Biochemist: The target is a gamma-glutamylcyclotransferase family protein from Nematocera.

Target sequence: MATSSNLIRVFVYGTLKSGQPNHFLMQDVKNGMAKFIARAVTTEKFPLVVATRYNIPFLLNKPGTGNYINGEIYEVDQQMFEVLDKLEDYPTWYDREILEMSTTDQKISCWIYMLKNYPEKLLKLPMLTSYESSVDKPYLESYYDYCSMETMNEDLKNF

Starting minibinder: SDELREFLRRLARAEGLSEEDIEELLRNAAERLRERFGAQGMDLPYVRGFLAAARGDAAEFASAGVSLDDPQFQRFVRYFLRRLREDLAEERNQ

Here is the predicted structure of the unmutated complex.
Amino acid sequence: MATSSNLIRVFVYGTLKSGQPNHFLMQDVKNGMAKFIARAVTTEKFPLVVATRYNIPFLLNKPGTGNYINGEIYEVDQQMFEVLDKLEDYPTWYDREILEMSTTDQKISCWIYMLKNYPEKLLKLPMLTSYESSVDKPYLESYYDYCSMETMNEDLKNF
Amino acid sequence: SDELREFLRRLARAEGLSEEDIEELLRNAAERLRERFGAQGMDLPYVRGFLAAARGDAAEFASAGVSLDDPQFQRFVRYFLRRLREDLAEERNQ
Repeated sequence: MATSSNLIRVFVYGTLKSGQPNHFLMQDVKNGMAKFIARAVTTEKFPLVVATRYNIPFLLNKPGTGNYINGEIYEVDQQMFEVLDKLEDYPTWYDREILEMSTTDQKISCWIYMLKNYPEKLLKLPMLTSYESSVDKPYLESYYDYCSMETMNEDLKNF
Repeated sequence: SDELREFLRRLARAEGLSEEDIEELLRNAAERLRERFGAQGMDLPYVRGFLAAARGDAAEFASAGVSLDDPQFQRFVRYFLRRLREDLAEERNQ
């Protein structure tokens, strides 16, 4: 079966970025194909916050608030895109939109995952320009893999 | 060293691999890693660290720059072991 060059562009800003805790998911060739295109920044401001005891990055769908967000553009095939949808629990948990990202040379339309429904108190957290997992605030997988929406909402409410 | 291999055995048992599959993993780690991460992926620190650990090669493990206490390395190890268990189960069904 020959596929055309209908690749999907995705902007990643969190744990999937190069050097971040979930990047190996994009490197596993049995998940599909992912090719790094460019570093980029969002053309609108969004709140990027780290929340819960598991230090999970959330990009909140509140355009005009927060910062321009640094991230990376990948071209992925359909198989990898389905892996990313499953990781983000789209459309139940995260939603996704096509937005324009700025690179050094041009603007590129990309899918981006954002949290549409969230407690307003998350807007009181420090708002980042760029996410990195650190020794002081390490991303903790066990919560994310086993959390239901109700459990996640409770942890976000009580954070 | 025995610490490195025992680390992998402990995590592999926790992920549900049989003792036979654990022995195969330790013997064949390079082939299994290459199948998932390709030739270029064999230079990735976590892949190098896993392979060094499977071989008990403490010097190579140190040079890869990973640590057994690093939760992100442990996360990678569990991920790969889960995928390996699924691969081995599929192979038995063929």

Structural biologist: All the structures and effects on binding discussed here come from computational prediction, not from laboratory measurement.

Biochemist: The first trial puts E35D/F37M into the binder. What happens?

Structural biologist: The pair is predicted to impair binding, so the starting design remains the reference, our best so far. In binder helix 2, F37 rests against target Q27 and D28, whereas methionine reaches only Q27. Position 35 just grazes target V29 and K30 with either acid. Binder L44 also loses Q27 and Y79 stops leaning on D28, although R75 gains a hydrogen bond to the target's E141 backbone. A flexible methionine may fill this spot less well than a flat ring, but the substitutions aren't tested separately.

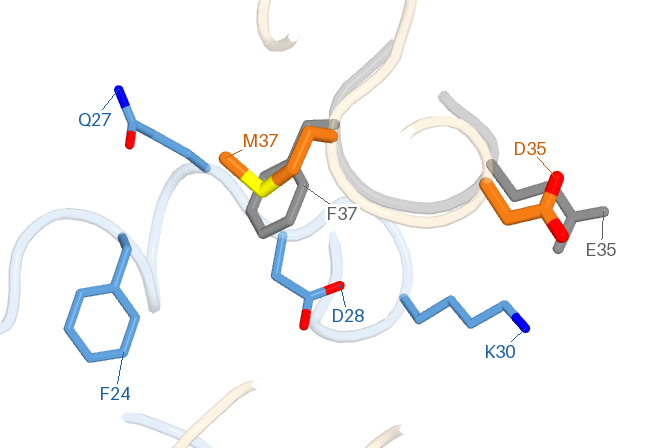
F37M and E35D near target F24, Q27, D28 and K30, with old side chains gray, new ones orange and target residues blue. Only one of the repeated predictions is pictured each time, with dashes for its possible hydrogen bonds; the discussion ignores those that don't recur across predictions.

Biochemist: What about L44A/Y46L?

Structural biologist: That is predicted to be helpful, and it becomes the reference. In a binder loop, alanine gives up most of L44's contact with target Q27. In helix 3, Y46 has no consistent partner, and leucine only brushes target F24. Elsewhere, binder P71 settles against target L140, and R75 hydrogen bonds to the E141 backbone. Smaller side chains may let the binder seat differently, though I can't credit either one alone.

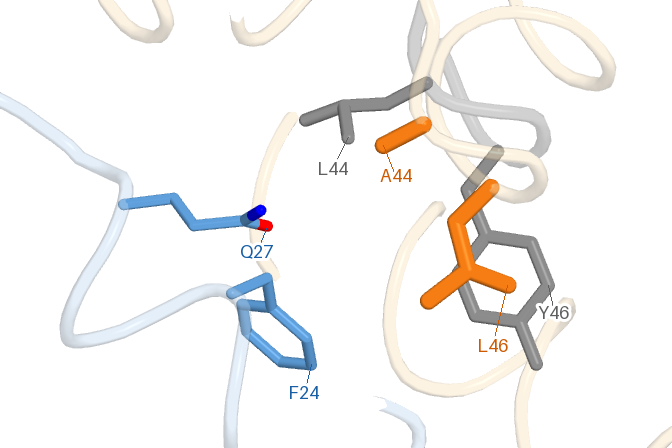
L44A and Y46L with target F24 and Q27.

Biochemist: And R75N, in binder helix 5?

Structural biologist: It is predicted to be harmless but no improvement, so the reference stays. Arginine hydrogen bonds to target N22 and the E141 backbone and lies against Y139. The shorter asparagine merely skims N22, F24 and the stretch from E141 to Y144. Apparently the arginine's contacts are dispensable here.

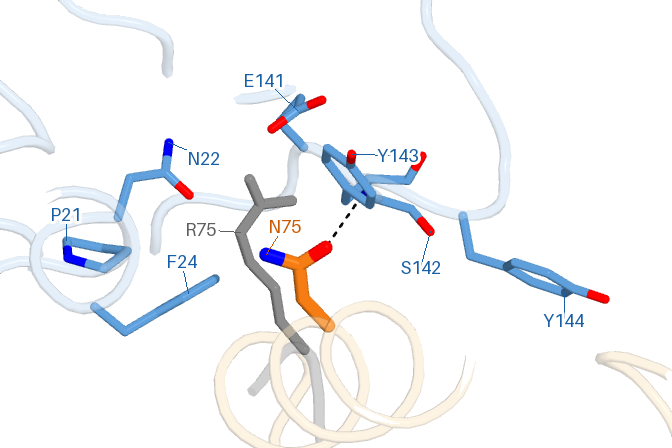
R75N among target N22, F24 and E141 through Y144.

Biochemist: How does F37A/R75E fare?

Structural biologist: It is predicted to be very harmful and is dropped. The binder can't be placed reliably, so there are no new contacts to read. Alanine removes the ring that meets target Q27 and D28, and glutamate would bring a negative charge near target E141. Either could be responsible.

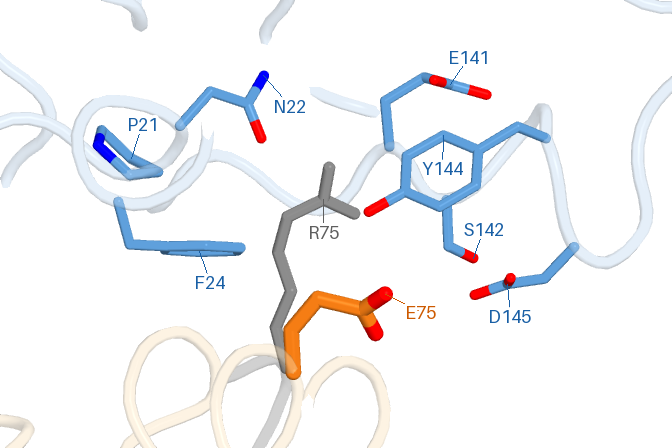
R75E laid onto the earlier design's pose, near target N22, F24, E141 and D145.

Biochemist: What do you get with R36K/F76Y?

Structural biologist: Binding is predicted to be severely impaired, again without a trustworthy placement, and we keep the reference. There, binder R36 forms a salt bridge with target D28, lies along K30 despite their like charges, and makes a backbone-to-backbone hydrogen bond with V29. Binder F76 rests on target F24. These substitutions look conservative, but lysine lacks arginine's broad hydrogen-bonding tip, and tyrosine adds a hydroxyl to a nonpolar contact. Either might matter.

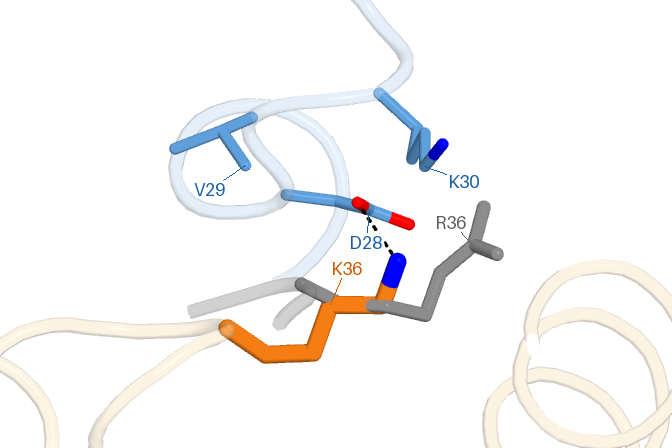
R36K beside target D28, V29 and K30.

Biochemist: Next is Q72S, in helix 5.

Structural biologist: This one is predicted to improve binding and is carried forward in the new reference. Glutamine sits against target P21, while serine only lightly touches P21 and Y139. The contacts don't explain the gain. Perhaps a small side chain is easier to fit beside those target loops.

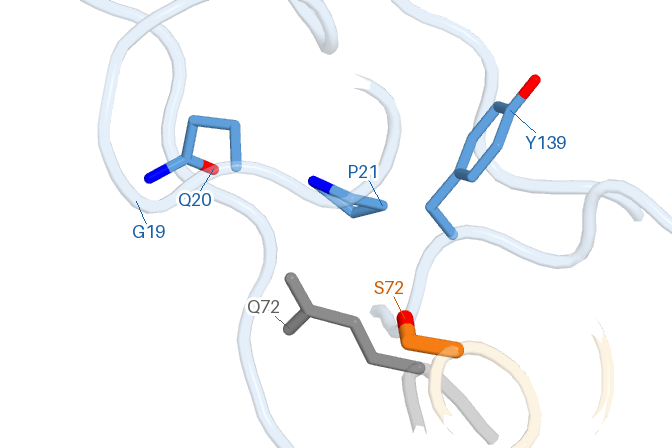
Q72S near target P21 and Y139.

Biochemist: What if R36K and R75N come together?

Structural biologist: The combination is predicted to be strongly harmful and isn't kept. Lysine retains the salt bridge to target D28 and the backbone bond to V29, but no longer lies along K30. Asparagine trades target N22 and F24 for a hydrogen bond to S142. Binder Y79 loses its hydrogen bond to target N31, while binder E90 gains a salt bridge with K30. Since R75N alone was tolerated, I suspect the lysine, although that comparison came before Q72S.

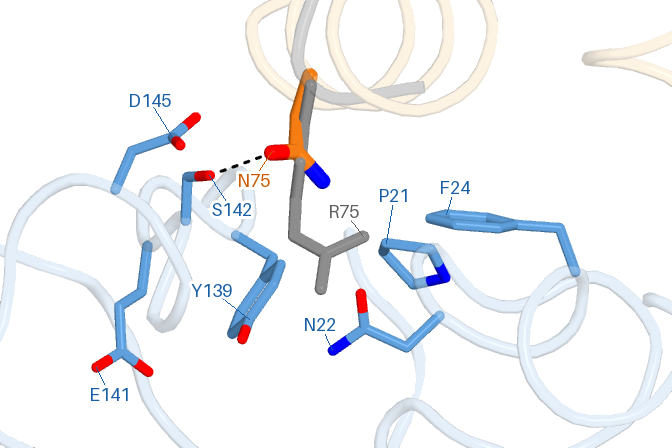
R75N with target N22, F24, E141 and S142.

Biochemist: How about F37L/R78K?

Structural biologist: The prediction is a large impairment, leaving the reference as it is. Leucine keeps target Q27 but loses D28, just as methionine did. In helix 5, R78 is marginally in touch with target D145, and lysine instead meets Y146. Binder F80 also reaches target F24. The repeated loss at D28 suggests that position 37 benefits from a ring, but R78K could contribute.

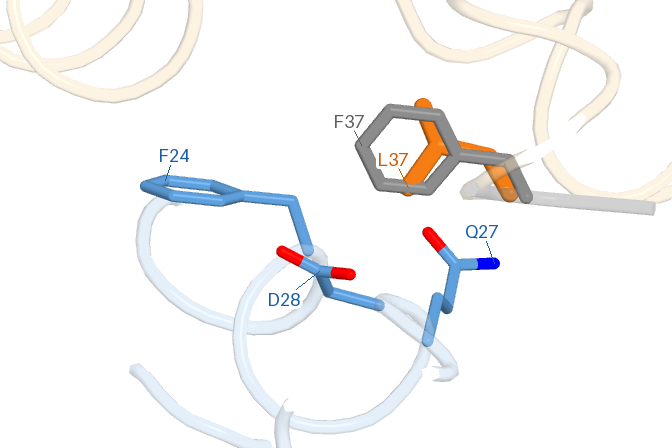
F37L next to target F24, Q27 and D28.

Biochemist: And P71W/F76L, both in helix 5?

Structural biologist: They are predicted to impair binding greatly, so neither is retained. Tryptophan keeps proline's contact with target L140 and adds a hydrogen bond to the Y139 backbone. Leucine still touches target F24. Binder Y79 regains contact with D28, and R83 hydrogen bonds to target Y144. Those gains don't account for the result. Tryptophan's bulk or the lost aromatic pairing with F24 might.

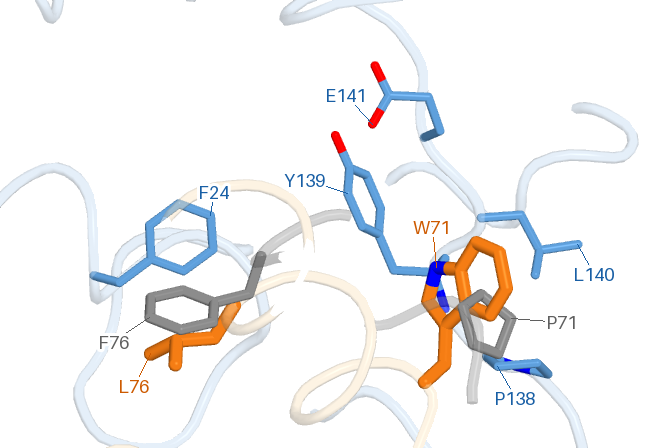
P71W and F76L with target F24, Y139 and L140.

Biochemist: What does P71V/F76I do at the same positions?

Structural biologist: It too is predicted to be very harmful and is discarded. Valine maintains the contact with target L140, isoleucine the one with F24, and binder Y79 again leans on D28. The contacts give no clear cause. Both trials remove the ring at 76, so merely being hydrophobic may not be enough beside F24. Isoleucine and valine, which branch close to the backbone, also tend to be less suited to helices than leucine.

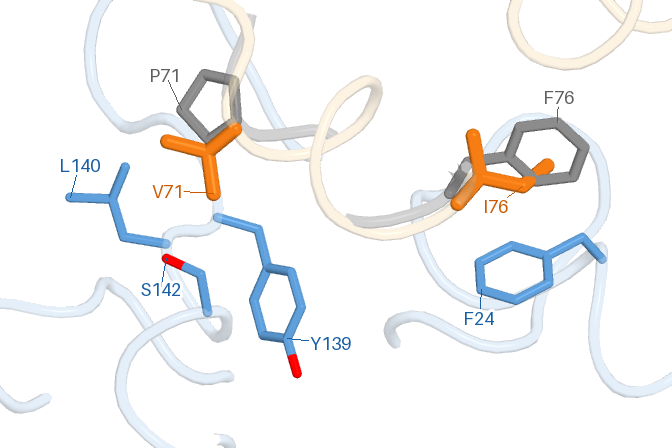
P71V and F76I with target F24, Y139 and L140.

Biochemist: Then comes G41N/R75H.

Structural biologist: Binding is predicted to improve, making this the reference. G41, in the binder loop, has no steady partner, whereas asparagine reaches target Q27, a fellow polar amide. Histidine preserves the hydrogen bond to target N22 and the contact with F24 that arginine makes in the preceding reference, using a compact ring. Binder R78 also gains a salt bridge with target E141. Any of these could contribute, and the two substitutions go forward together.

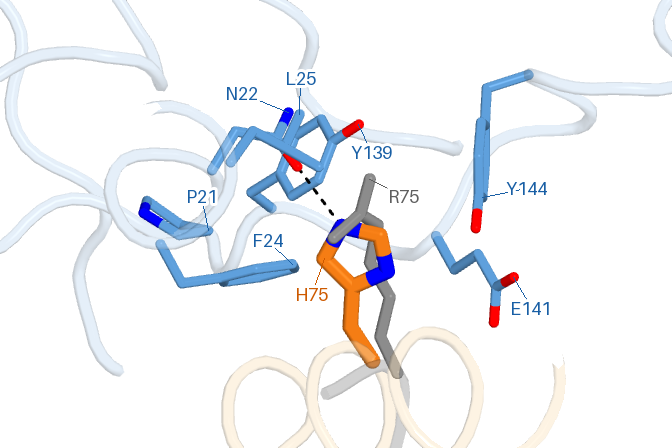
R75H surrounded by target P21, N22, F24 and E141.

Biochemist: What is the effect of R36Q/F37Y?

Structural biologist: It is predicted to be highly harmful, and the reference holds. Glutamine keeps the backbone bond to target V29, but replaces the salt bridge to D28 with a neutral hydrogen bond and loses K30. Tyrosine retains Q27 and D28 and adds target F24. Binder R83 takes up a salt bridge with D28, evidently without making up the loss. The missing arginine is a plausible cause, as is the added hydroxyl.

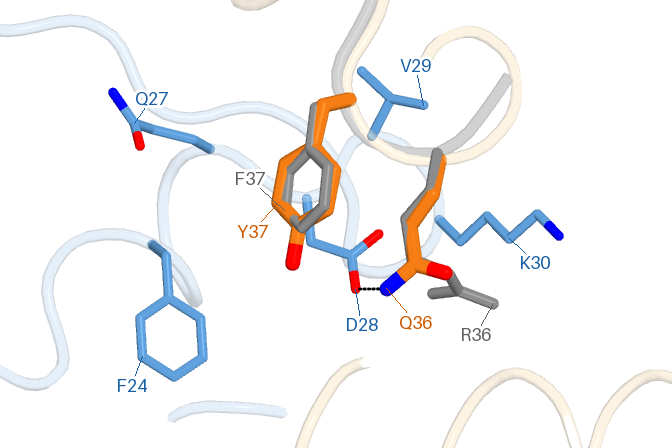
R36Q and F37Y facing target F24, Q27, D28, V29 and K30.

Biochemist: And N41F/Y79R?

Structural biologist: That is predicted to impair binding sharply, with no dependable docking, so it is set aside. Binder Y79 has a dual role in helix 5: its ring lies against target F24 and L25, and it hydrogen bonds to D28 and N31. Arginine could offer hydrogen bonds, but would put a charge against that nonpolar patch. Phenylalanine at 41 also brings bulk next to target Q27, so the cause remains uncertain.

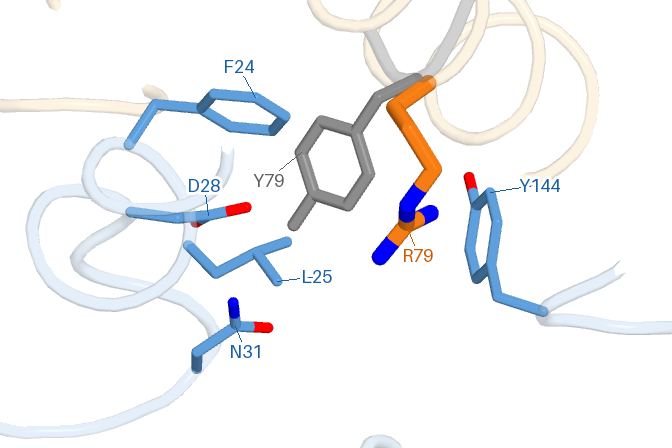
Y79R laid onto the earlier design's pose, near target F24, L25, D28 and N31.

Biochemist: Where does L46F/P71V land?

Structural biologist: It is predicted to be harmless, roughly level with the reference, which we keep. Phenylalanine makes fuller contact with target F24 than leucine does, and valine holds on to L140. Binder S72 meets target P21 and R83 meets Y144, but the salt bridge from R78 to E141 disappears. Gains and losses may cancel. Valine's tolerance here points toward F76I as the earlier problem, though the surrounding sequence differs.

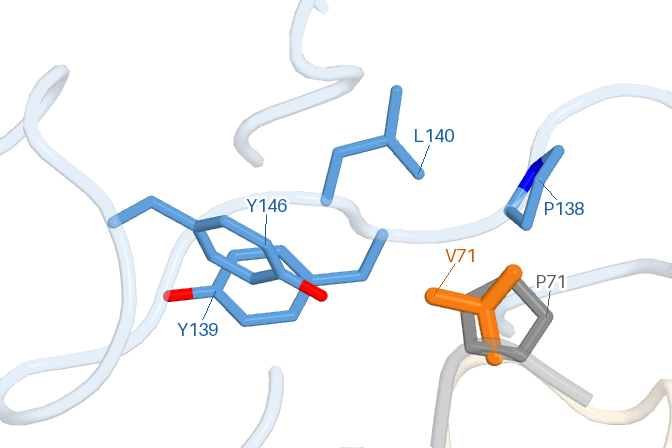
P71V beside target P138, Y139 and L140.

Biochemist: What about two tyrosines, F37Y/F76Y?

Structural biologist: Together they are predicted to be very harmful and aren't adopted. Position 37 still meets target Q27 and D28, and position 76 still meets F24, so the contacts offer no explanation. Neither hydroxyl gains a hydrogen bond to the target. Burying a polar group without a partner can be costly, which may be happening at either site.

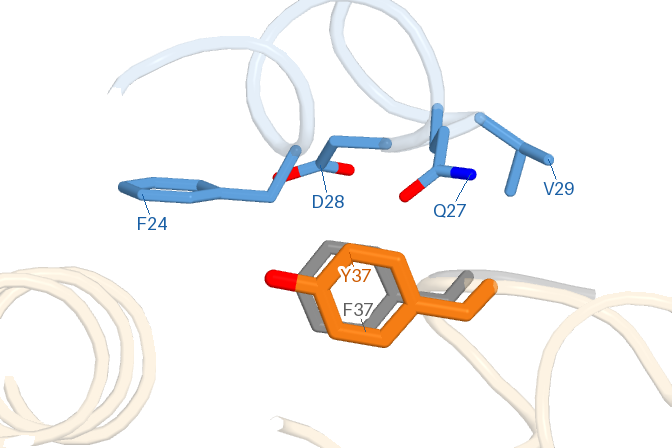
F37Y alongside target F24, Q27 and D28.

Biochemist: How does A44V/Y79L turn out?

Structural biologist: A large impairment is predicted, and the binder's position becomes uncertain, so the reference is unchanged. Leucine is nonpolar enough for target F24 and L25, but its side chain can't hydrogen bond to D28 or N31. With the arginine result, that suggests position 79 needs both ring and hydroxyl. Still, valine adds bulk where A44 just skirts target Q27, and could share the blame.

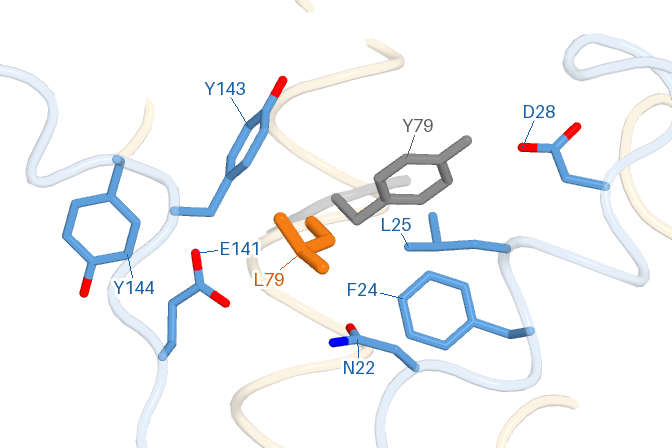
Y79L near target F24, L25 and D28.

Biochemist: And N41H/L46T?

Structural biologist: These are predicted to leave binding about the same, so they aren't carried forward. Histidine touches target Q27 as asparagine does. Threonine gives up leucine's faint contact with F24, and binder S72 meets target P21. Both positions seem to have some latitude.

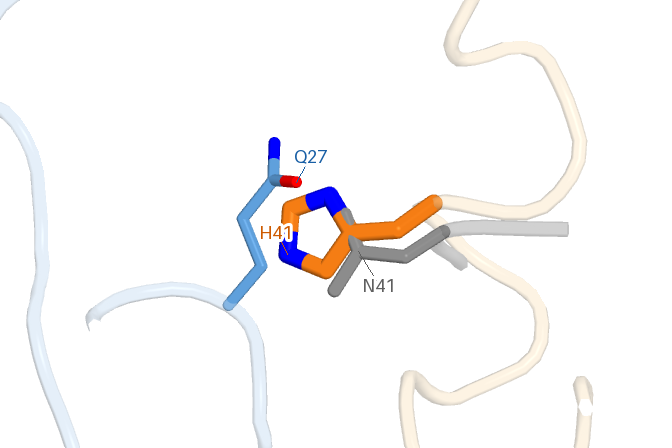
N41H next to target Q27.

Biochemist: What does R36Y do?

Structural biologist: It is predicted to be harmful, and we stay with the reference. Tyrosine keeps the backbone bond to target V29 and the contact with K30, and removes the like-charge pairing there, but it loses D28 altogether. Binder R83 forms a salt bridge with D28 and a hydrogen bond with target N31, yet the design still falls behind. As a lone substitution, this is the clearest evidence for arginine at 36, probably because of how it engages D28.

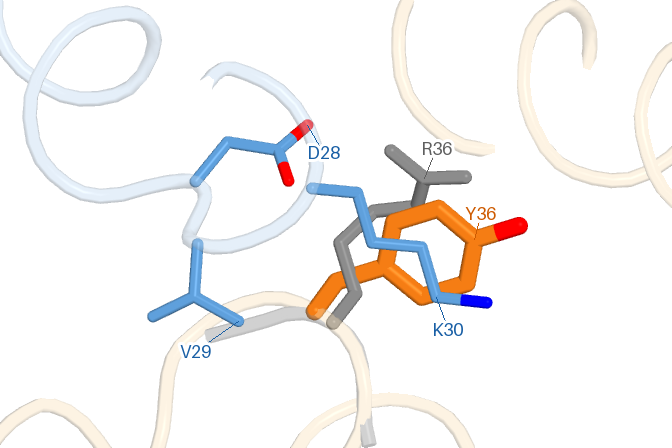
R36Y with target D28, V29 and K30.

Biochemist: Which design is best overall?

Structural biologist: The one reached with G41N/R75H, which also carries L44A/Y46L and Q72S. It is predicted to bind far better than the start, with a confidently modelled interface.

Final minibinder: SDELREFLRRLARAEGLSEEDIEELLRNAAERLRERFGAQNMDAPLVRGFLAAARGDAAEFASAGVSLDDPSFQHFVRYFLRRLREDLAEERNQ

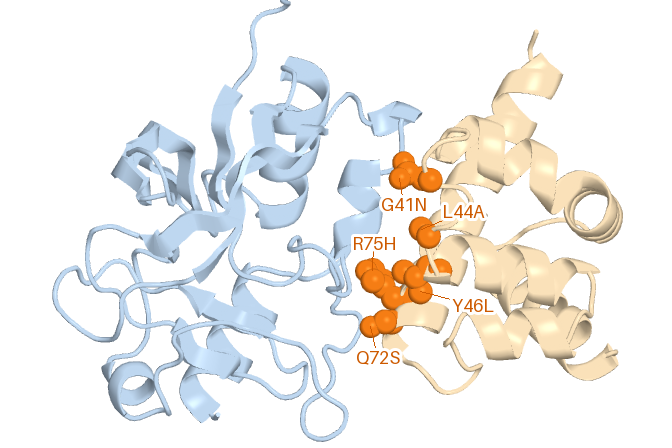
The whole final complex, with the target pale blue, the binder pale orange and side chains that differ from the start as orange spheres.

Biochemist: So what does this target want from a binder?

Structural biologist: The predictions favor an aromatic core against the target's helical stretch from N22 to N31. That means binder F37 against Q27 and D28, F76 against F24, and Y79 covering F24 and L25 while hydrogen bonding to D28 and N31. Beside them, they favor arginine at 36, paired with D28. The evidence for the three aromatic residues comes from double substitutions, so it is less direct.

Around that core, the preferred design has a small residue at 72, alanine at 44 with leucine at 46, asparagine at 41 against target Q27, and histidine at 75 against N22 and F24. Binder P71 meets target L140. Charges complement the edges, with binder E35 and D87 pairing with target K30, and R78 and R82 with E141. Positions 41, 46, 71 and 75 accept some alternatives.

The predictions argue against replacing R36, even with lysine, against swapping the core rings for nonaromatic side chains, and against adding hydroxyls at 37 and 76. Extra contacts alone are a poor guide, since several variants gain them and are still predicted to bind worse.